Researcher: The starting design is an antibody Fv against PhnG, a phosphonate C-P lyase system protein from Jeotgalicoccus. How does it sit?

Target: MKRKEWSALIARYGRDEAIEFFETHKNDLDFEVISGPELGLTMVKMREHAQNSLFYIGEVLITETKIRSGQTVGVGLIKGEDETFSLALSFIDLVNKCSEFTEEFNMMIEKLSAIEDENVKERTERILQTKVSFDMMND

Starting design: VH: EVQLQQSGTVLARPGASVKMSCEASGYTFTHYYIHWLKKRPGQGLEWIGTINPKNGSTSYNQRFKGKAKLTAVTSTSTAYMELSSLTNEDSAVYYCTRSMDLFSGSRYFDYWGQGTTLTVSS VL: DIQMTQTTSSLSASLGDRVTISCRASQDIDNRLTWYQQKPDGTVKLLIYYASNLKSGVPSRFSGSGSGTDYSLTISNLEQEDVANYFCQQYYSLPLTFGGGTKLEIK

A model of the two together, with the target as the first chain:
């Protein structure tokens, strides 16, 4: 699973799972915090369609952490103020780059994917029920 | 939403056996351990044991070995606890709970059933 | 077995107060400590895991602290909805064990 995919899954459903992963394994790998956790702002950009130019439409509060083990850097970036989650994400990013705890990471992702699938299932059932009710009213 | 729905109140006589249920919904049943807890009036909670619904493996508090038997049926997403050779000391409220089993030692409970009251009387 | 002790069984406080509830383990449990809230209707909610990590969705006025054998739950800016029984649990080793609880009431 690509970094973009697992990071989105964790950000959406996996805060407590990510923190538990970190707390469980943090002493089993040597690393150092090289920056953060710290609050920052990132600019939201929009590409104007007609002229294909970029402009900023706002700012989003973020929390960022960088950690290092040897030559490998892990980065944890999350929306909002959440130092613990940012640190946990940076650790997960680091261990994936180091190929450490791969089985444990895959188990976490499998569980988070199941949570996502359950949410999609419930949403789909709600949509189908609404469609049936609408069809019955129009017939 | 995650729910653990427990079976209703049980009245039993000494020496009998009872089997109570805990039906799970809103999540993947095999991804989480189910635990059973005992609460007597005026006393703290006691951990009875744990079952892994994926493979049926169990771990028991030594105090409840031979008293409690935990099982799970994955096709109905239901965990069961059987209590045998009942005495007045078994009169209690029994809870089923779920724990994350992402990593070794992560045994704390994020969702709880509503409890099943067992009364043992002669 | 690891014994978990909450010496205060009940506590009365006023709205807006800051209250602290203590939990002591009979041995070092390396921060494997959770706090639960049981409302009067019987529902139980996980507040804190790993001694100090706030469970997602729990108000920030709740916090956990401590290490080794001594742990605390702090509730800042007490609200009426905080009327509940609060108990700790260790998950360092089996069997899992619980504190006796501290019932919080509003004056």
């Amino acid at each position: 699973m690509k970094r973009k995919e697992w990071s989105a899954l964790i950000a959406r459903y996996g805060r407590d799972e990510a923190i538990e992963f970190f707390e469980t394994h943090k002493n089993d790998l040597d690393f150092e915090v090289i920056s953060g956790p710290e609050l920052g702002l990132t600019m939201v950009k929009m590409r104007e369609h007609a002229q294909n130019s970029l402009f900023y439409i706002g700012e989003v509060l973020i929390t960022e952490t960088k950690i290092r083990s040897g030559q490998t850097v892990g980065v944890g970036l999350i929306k909002g103020e959440d130092e613990t989650f940012s640190l946990a994400l940076s650790f997960i990013d680091l261990v994936n780059k180091c190929s450490e705890f791969t089985e444990e990471f895959n188990m976490m992702i499998e569980k988070l994917s199941a949570i996502e699938d359950e949410n999609v299932k419930e949403r789909t059932e709600r949509i189908l029920q609404t469609k049936v009710s609408f069809d019955m009213m129009n017939d | 939403e995650v729910q653990l729905q427990q079976s209703g109140t049980v009245l039993a006589r000494p020496g009998a056996s009872v089997k109570m249920s805990c039906e799970a919904s809103g999540y993947t049943f095999t991804h989480y351990y189910i635990h059973w807890l005992k609460k007597r009036p005026g006393q703290g909670l006691e951990w009875i044991g744990t079952i892994n619904p994926k493979n049926g493996s169990t771990s028991y508090n030594q105090r409840f070995k031979g008293k409690a038997k935990l099982t799970a049926v994955t096709s109905t997403s239901t965990a069961y606890m059987e209590l045998s050779s009942l005495t007045n000391e078994d009169s209690a409220v029994y809870y089923c709970t779920r724990s994350m089993d992402l990593f070794s030692g992560s045994r704390y409970f994020d969702y709880w059933g509503q409890g099943t009251t067992l009364t043992v009387s002669s | 077995d690891i014994q978990m002790t909450q010496t205060t069984s009940s506590l009365s406080a006023s709205l807006g107060d800051r209250v602290t509830i203590s939990c002591r383990a009979s041995q070092d449990i390396d921060n494997r400590l959770t706090w639960y809230q049981q409302k009067p209707d019987g529902t139980v909610k996980l507040l804190i895991y790993y001694a100090s990590n706030l469970k997602s969705g729990v108000p920030s006025r709740f916090s956990g602290s401590g290490s080794g054998t001594d742990y605390s739950l702090t509730i800042s800016n007490l609200e009426q909805e905080d009327v509940a029984n609060y108990f700790c649990q260790q998950y360092y080793s089996l069997p899992l064990t619980f504190g006796g609880g501290t019932k919080l009431e509003i004056k």

Modeller: Every structure and outcome here is inferred from computer predictions, not measured. Numbering runs sequentially along each chain.

The antibody covers a largely acidic, helical surface. Heavy-chain CDR-H3 lies over target Glu17, Glu20 and Glu104, while CDR-H1 meets target Glu110 and Lys111. Light-chain CDR-L2 hydrogen-bonds to target Arg15, Asp16 and Glu23.

Researcher: Is heavy-chain p.His31Phe with p.Met100Tyr and p.Tyr108Arg a gain, a loss or neutral?

Modeller: A large predicted loss. Originally, heavy-chain His31 rests against target Glu110 and Lys111, Met100 against target Glu17, and Tyr108 hydrogen-bonds to target Glu20. The variant cannot be placed reliably, so its contacts offer no explanation.

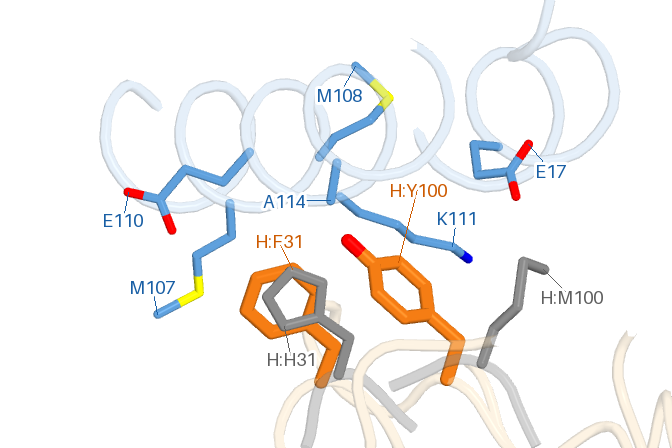
Heavy-chain p.His31Phe and p.Met100Tyr, old side chains gray and new orange, with target residues including Glu17, Glu110 and Lys111 in blue. Here and below, any dashes link polar atoms that lie close in one sampled model; a bond that most other predictions lack is treated as absent in the text.

Researcher: Does heavy-chain p.Phe109Leu with light-chain p.Lys55Ser bind less well than the start?

Modeller: Yes, much less well in the prediction, with no dependable placement. Serine cannot keep lysine's salt bridge to target Asp16. Heavy-chain Phe109 has no stable target contact but may support its loop.

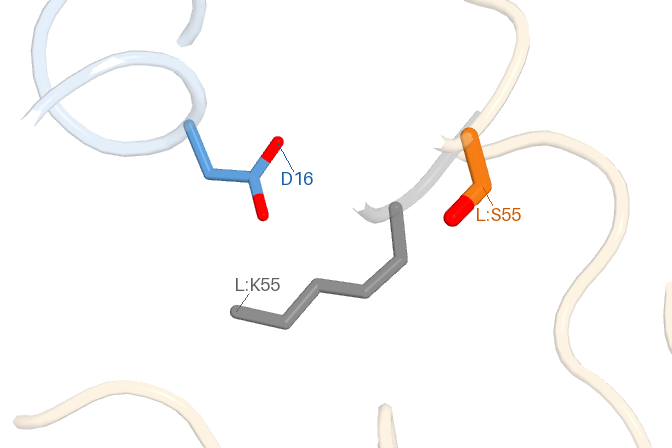
Light-chain p.Lys55Ser beside target Asp16.

Researcher: Do heavy-chain p.His31Tyr and p.Asp101Glu with light-chain p.Lys55Gly make it stick better?

Modeller: No, predicted binding is far worse, and the pose is uncertain. Heavy-chain Asp101 only grazes target Lys111 beforehand. Glycine removes the bridge to target Asp16 and may loosen CDR-L2.

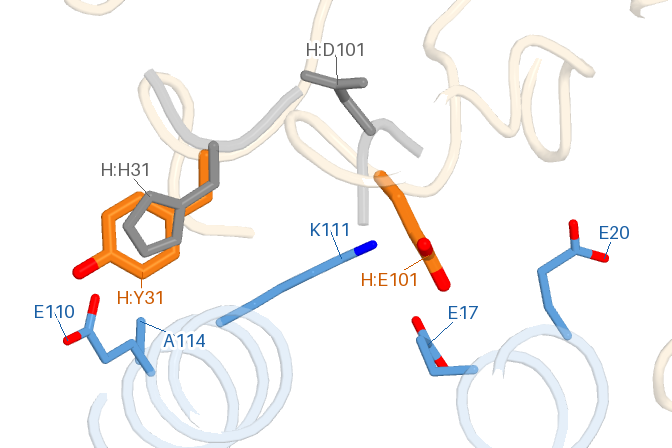
Heavy-chain p.His31Tyr and p.Asp101Glu near target Glu17, Glu110 and Lys111.

Researcher: Which binds more strongly, the start or heavy-chain p.Gly26Phe with p.Tyr108Phe?

Modeller: The variant is predicted stronger and becomes the current lead. Heavy-chain Phe108 loses the hydrogen bond to target Glu20 but still lies against it. Position 26 skims target Glu118 and Glu122 either way, so the contacts leave the gain unexplained.

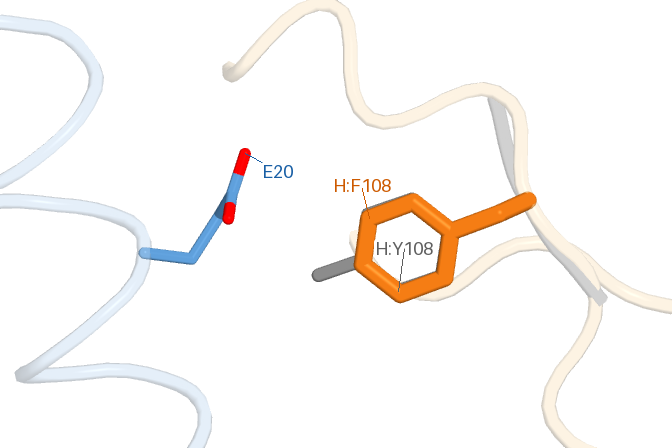
Heavy-chain p.Tyr108Phe beside target Glu20.

Researcher: What does adding heavy-chain p.Tyr27Met and light-chain p.Leu54Asn do to the complex?

Modeller: It strengthens the modelled complex, so both edits join the current lead. Heavy-chain position 27 loses a faint touch on target Glu118, and light-chain position 54 keeps its backbone hydrogen bond to target Arg15. Neither explains the improvement.

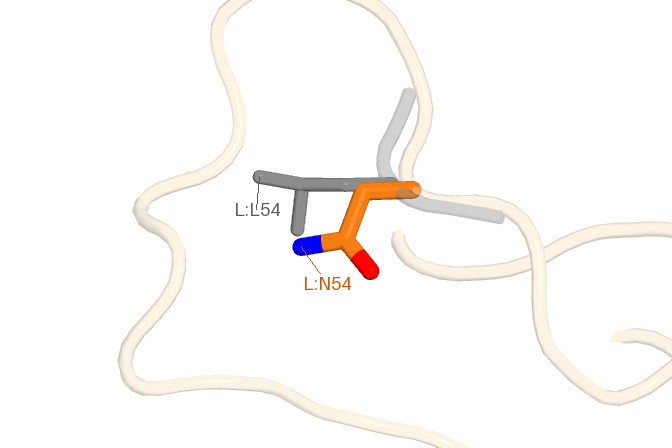
Light-chain p.Leu54Asn, with no target residue near enough to draw.

Researcher: How would you label heavy-chain p.His31Phe, p.Met100Tyr and p.Phe103Arg together?

Modeller: A predicted loss. Heavy-chain Phe31 reaches target Glu110, Lys111 and Ala114, where the current lead's histidine meets only Glu110. However, heavy-chain Tyr100 shifts from target Asp16 to Glu17 and Glu20, losing a backbone hydrogen bond to target Lys111. Heavy-chain Arg103 trades packing against target Met107 for a salt bridge to target Glu103.

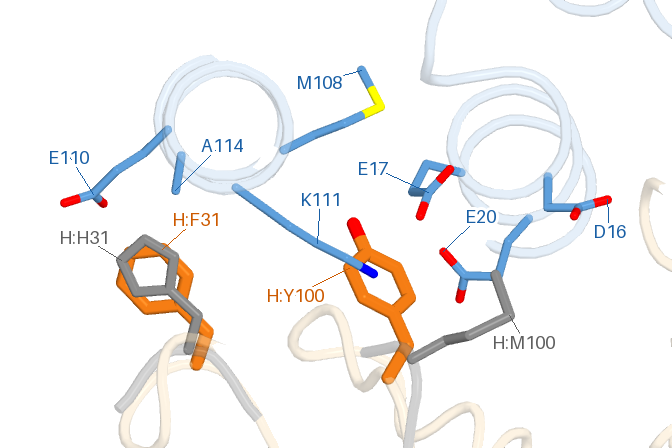
Heavy-chain p.Met100Tyr and p.His31Phe near target Glu17, Glu20, Glu110 and Lys111.

Researcher: Does heavy-chain p.Phe103Arg with light-chain p.Lys55Tyr bind less well than the current lead?

Modeller: Yes, far less well by prediction, and no trustworthy pose emerges. The edits remove both the ring against target Glu104 and Met107 and the charge paired with target Asp16.

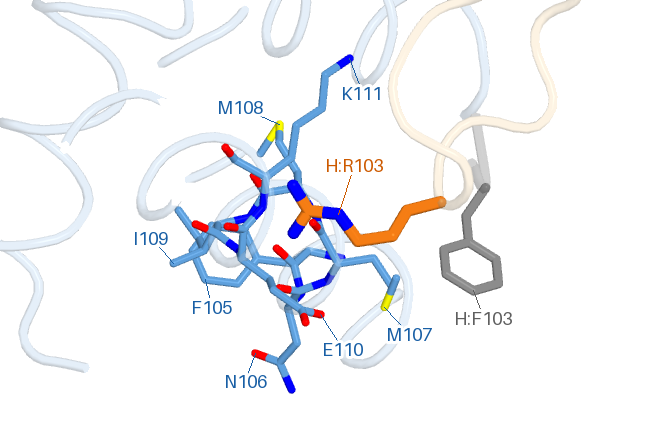
Heavy-chain p.Phe103Arg, overlaid on the earlier pose, near target Met107, Met108 and Lys111.

Researcher: Do heavy-chain p.His31Arg, p.Tyr32Phe and p.Phe108Trp improve binding?

Modeller: No, computed binding is much worse. Heavy-chain position 31 moves from target Glu110 to Ala114, and position 32 from target Lys111 to Glu118. Tryptophan merely brushes target Asp16, Glu17 and Glu20, suggesting that its bulk fits poorly.

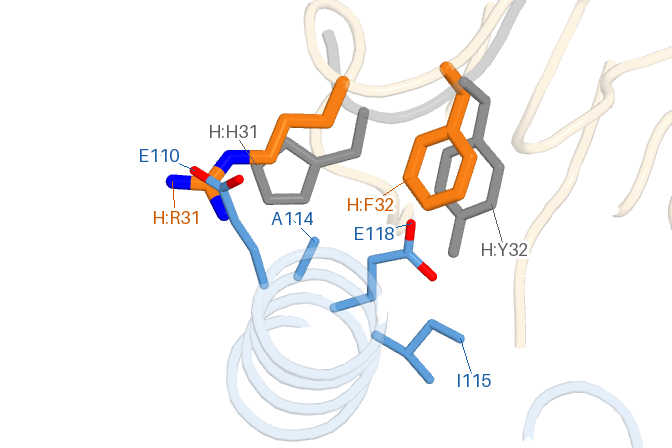
Heavy-chain p.His31Arg and p.Tyr32Phe near target Glu110, Ala114 and Glu118, with the old binder overlaid on the new pose.

Researcher: Rank just heavy-chain p.His31Phe and p.Phe103Arg against the current lead.

Modeller: The current lead is predicted stronger. Heavy-chain Phe31 again broadens its contact, but Arg103 leaves target Met107 and scarcely reaches target Glu104. Losing that hydrophobic packing may outweigh any benefit.

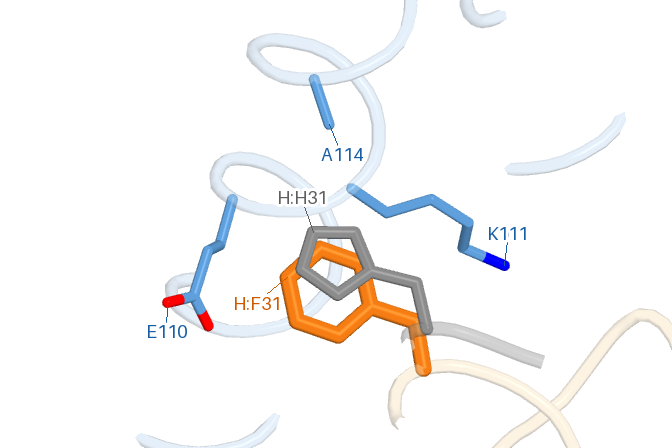
Heavy-chain p.His31Phe beside target Glu110, Lys111 and Ala114.

Researcher: What do heavy-chain p.Met100Tyr and p.Phe108Arg do to the complex's strength?

Modeller: They weaken it greatly in the prediction. Heavy-chain Arg108 replaces packing against target Glu20 with salt bridges to Glu17 and Glu20, but sits near the like charge of target Lys111. Heavy-chain Tyr100 leans on that lysine, losing the backbone bond to it and the contact with target Asp16.

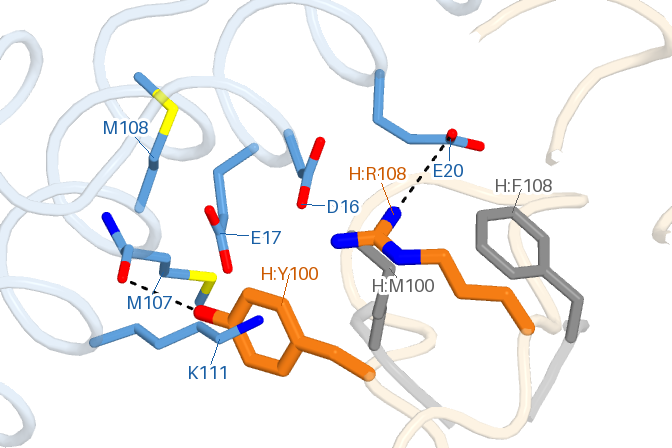
Heavy-chain p.Met100Tyr and p.Phe108Arg near target Asp16, Glu17, Glu20 and Lys111.

Researcher: Gain, loss or neutral for heavy-chain p.His31Phe and p.Met100Tyr with light-chain p.Lys55Tyr?

Modeller: A large computed loss, despite the wider reach of heavy-chain Phe31. Heavy-chain Tyr100 hydrogen-bonds to target Glu17 but again lacks the backbone bond to target Lys111. Light-chain Tyr55 rests against target Asp16 without a salt bridge.

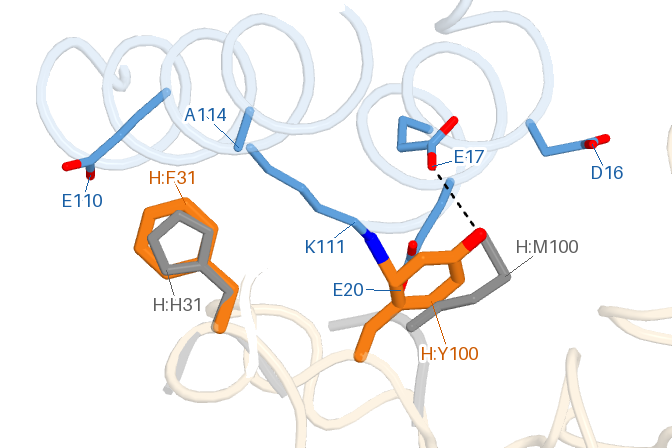
Heavy-chain p.Met100Tyr and p.His31Phe near target Glu17, Lys111 and Ala114.

Researcher: Is binding weaker with heavy-chain p.Leu102Ile and p.Ser104Glu plus light-chain p.Asn54Phe?

Modeller: Yes, it is predicted weaker. Heavy-chain Ile102 gains contact with target Met107, Met108 and Lys111, and light-chain Phe54 keeps the backbone bond to target Arg15, but heavy-chain Tyr32 and Met100 each lose a contact. The new glutamate finds no steady partner where serine grazed target Thr24, and its charge may suit this acidic surface poorly.

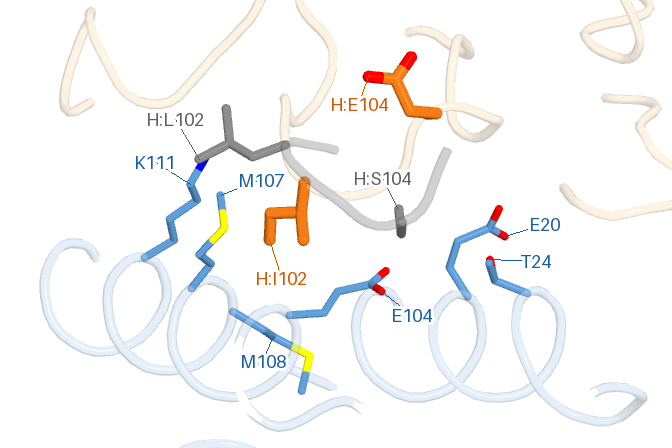
Heavy-chain p.Leu102Ile and p.Ser104Glu near target Thr24, Met107, Met108 and Lys111.

Researcher: Do light-chain p.Lys55Tyr and p.Ser56Gln help it stick?

Modeller: No, expected binding is far worse. Target Asp16 loses both the lysine's salt bridge and the serine's side-chain hydrogen bond. Ring packing and the surviving backbone bond probably cannot make up for two polar partners.

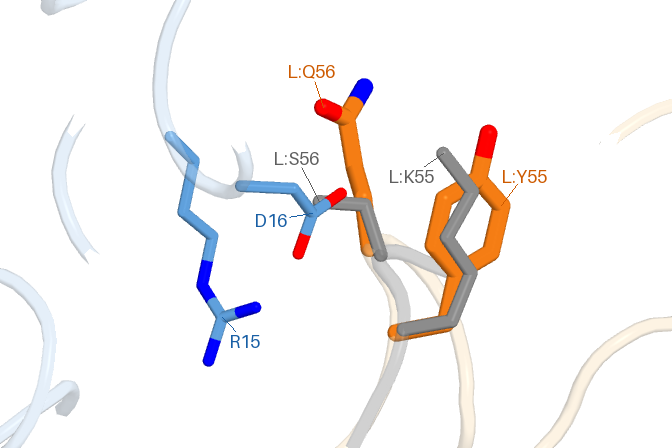
Light-chain p.Ser56Gln and p.Lys55Tyr beside target Arg15 and Asp16.

Researcher: Which is stronger, the current lead or heavy-chain p.His31Phe and p.Phe108Arg with light-chain p.Lys55Tyr?

Modeller: The variant is predicted stronger and becomes the current lead. Heavy-chain Phe31 spreads from target Glu110 onto Lys111 and Ala114. Heavy-chain Arg108 bridges target Glu17 and Glu20 and touches Asp16, perhaps replacing the positive charge lost as light-chain Tyr55 settles against that aspartate. Both earlier Arg108 designs carry heavy-chain Tyr100, so arginine may need the more flexible methionine nearby.

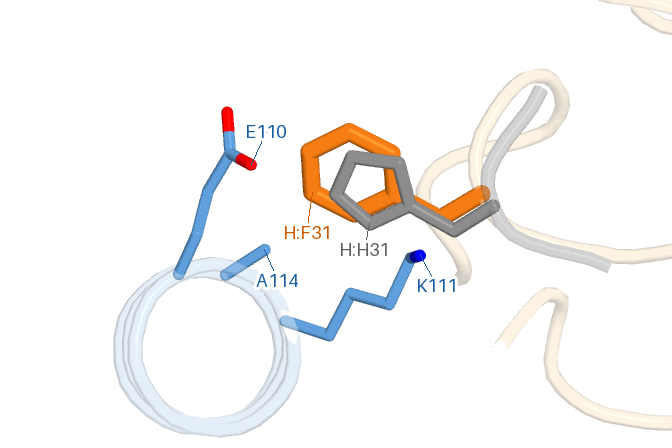
Heavy-chain p.His31Phe with target Glu110, Lys111 and Ala114.

Researcher: How does heavy-chain p.Arg108Tyr with light-chain p.Tyr50Val affect that complex?

Modeller: It sharply weakens predicted binding. The salt bridges to target Glu17 and Glu20 disappear. Valine still touches target Glu23 but cannot hydrogen-bond to its backbone as tyrosine does, and light-chain Asn53 also loses its bond to that glutamate.

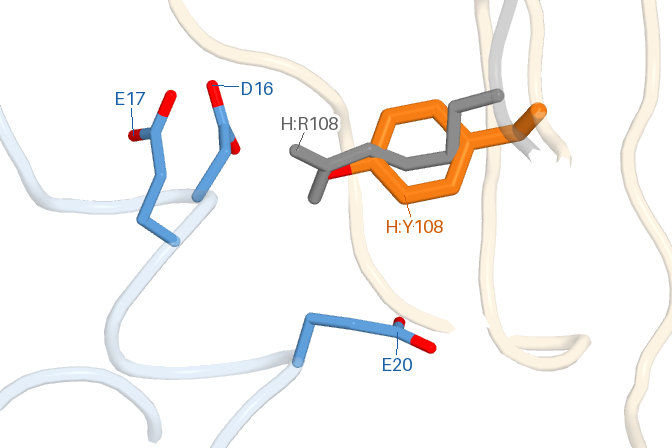
Heavy-chain p.Arg108Tyr beside target Asp16, Glu17 and Glu20.

Researcher: Is heavy-chain p.Phe31Gln with p.Tyr32Arg a gain, a loss or neutral?

Modeller: A large predicted loss, with no reliable placement. One lost ring covers target Glu110, Lys111 and Ala114, while the other skims target Ile115. Flexible polar side chains may substitute poorly.

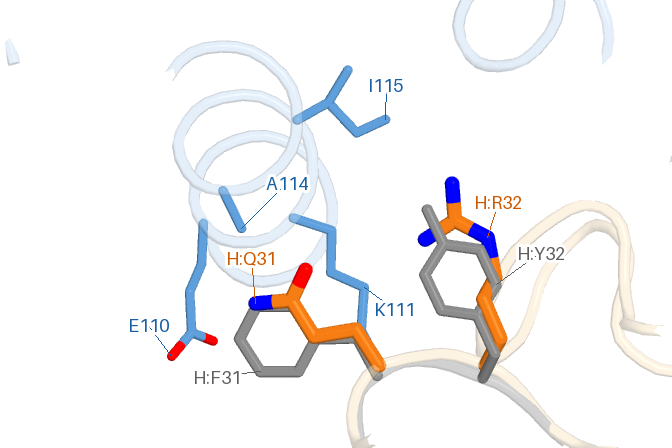
Heavy-chain p.Phe31Gln and p.Tyr32Arg, overlaid on the earlier pose, near target Glu110, Lys111, Ala114 and Ile115.

Researcher: Does heavy-chain p.Met27Tyr with p.Arg108Tyr bind less well?

Modeller: Yes, far less well as modelled. Heavy-chain Tyr108 offers a hydrogen bond to target Glu20 in place of the salt bridges. Heavy-chain Tyr27 loses methionine's faint touch on target Glu118, and heavy-chain Glu1 and Phe26 let go of target Glu122.

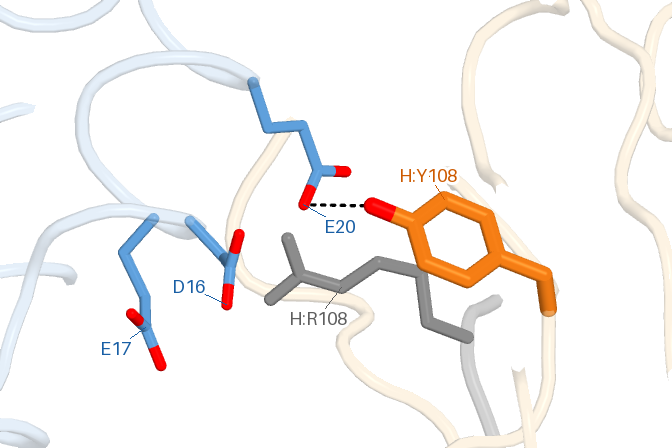
Heavy-chain p.Arg108Tyr with target Asp16, Glu17 and Glu20.

Researcher: Which design comes out best overall?

Modeller: The one carrying heavy-chain p.Gly26Phe, p.Tyr27Met, p.His31Phe and p.Tyr108Arg with light-chain p.Leu54Asn and p.Lys55Tyr. It is predicted to bind far better than the start, with moderate confidence in its interface.

Final design: VH: EVQLQQSGTVLARPGASVKMSCEASFMTFTFYYIHWLKKRPGQGLEWIGTINPKNGSTSYNQRFKGKAKLTAVTSTSTAYMELSSLTNEDSAVYYCTRSMDLFSGSRRFDYWGQGTTLTVSS VL: DIQMTQTTSSLSASLGDRVTISCRASQDIDNRLTWYQQKPDGTVKLLIYYASNNYSGVPSRFSGSGSGTDYSLTISNLEQEDVANYFCQQYYSLPLTFGGGTKLEIK

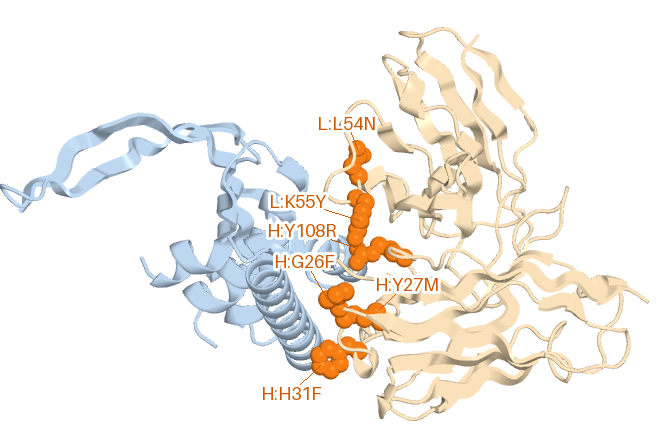
The final complex, target pale blue and binder pale orange, with side chains that differ from the start as orange spheres.

Researcher: What does this target want from a binder?

Modeller: The predictions favor positive charge and hydrogen-bond donors facing its acidic patch. Heavy-chain Arg108, with Met100 retained, pairs with target Glu17 and Glu20, and heavy-chain Ser106 and light-chain Tyr91 also bond to the latter. Light-chain Tyr49 and Ser56 hold target Asp16, while light-chain Tyr50 and Asn53 hold target Glu23. Along the target helix from Glu104 to Ala114, the predictions favor hydrophobic heavy-chain Phe31, Leu102 and Phe103.

They disfavor designs with heavy-chain Tyr100, Arg103 or Trp108, and those that give up light-chain Lys55 without heavy-chain Arg108. Because the edits come in groups, these preferences apply to combinations more securely than to any single residue.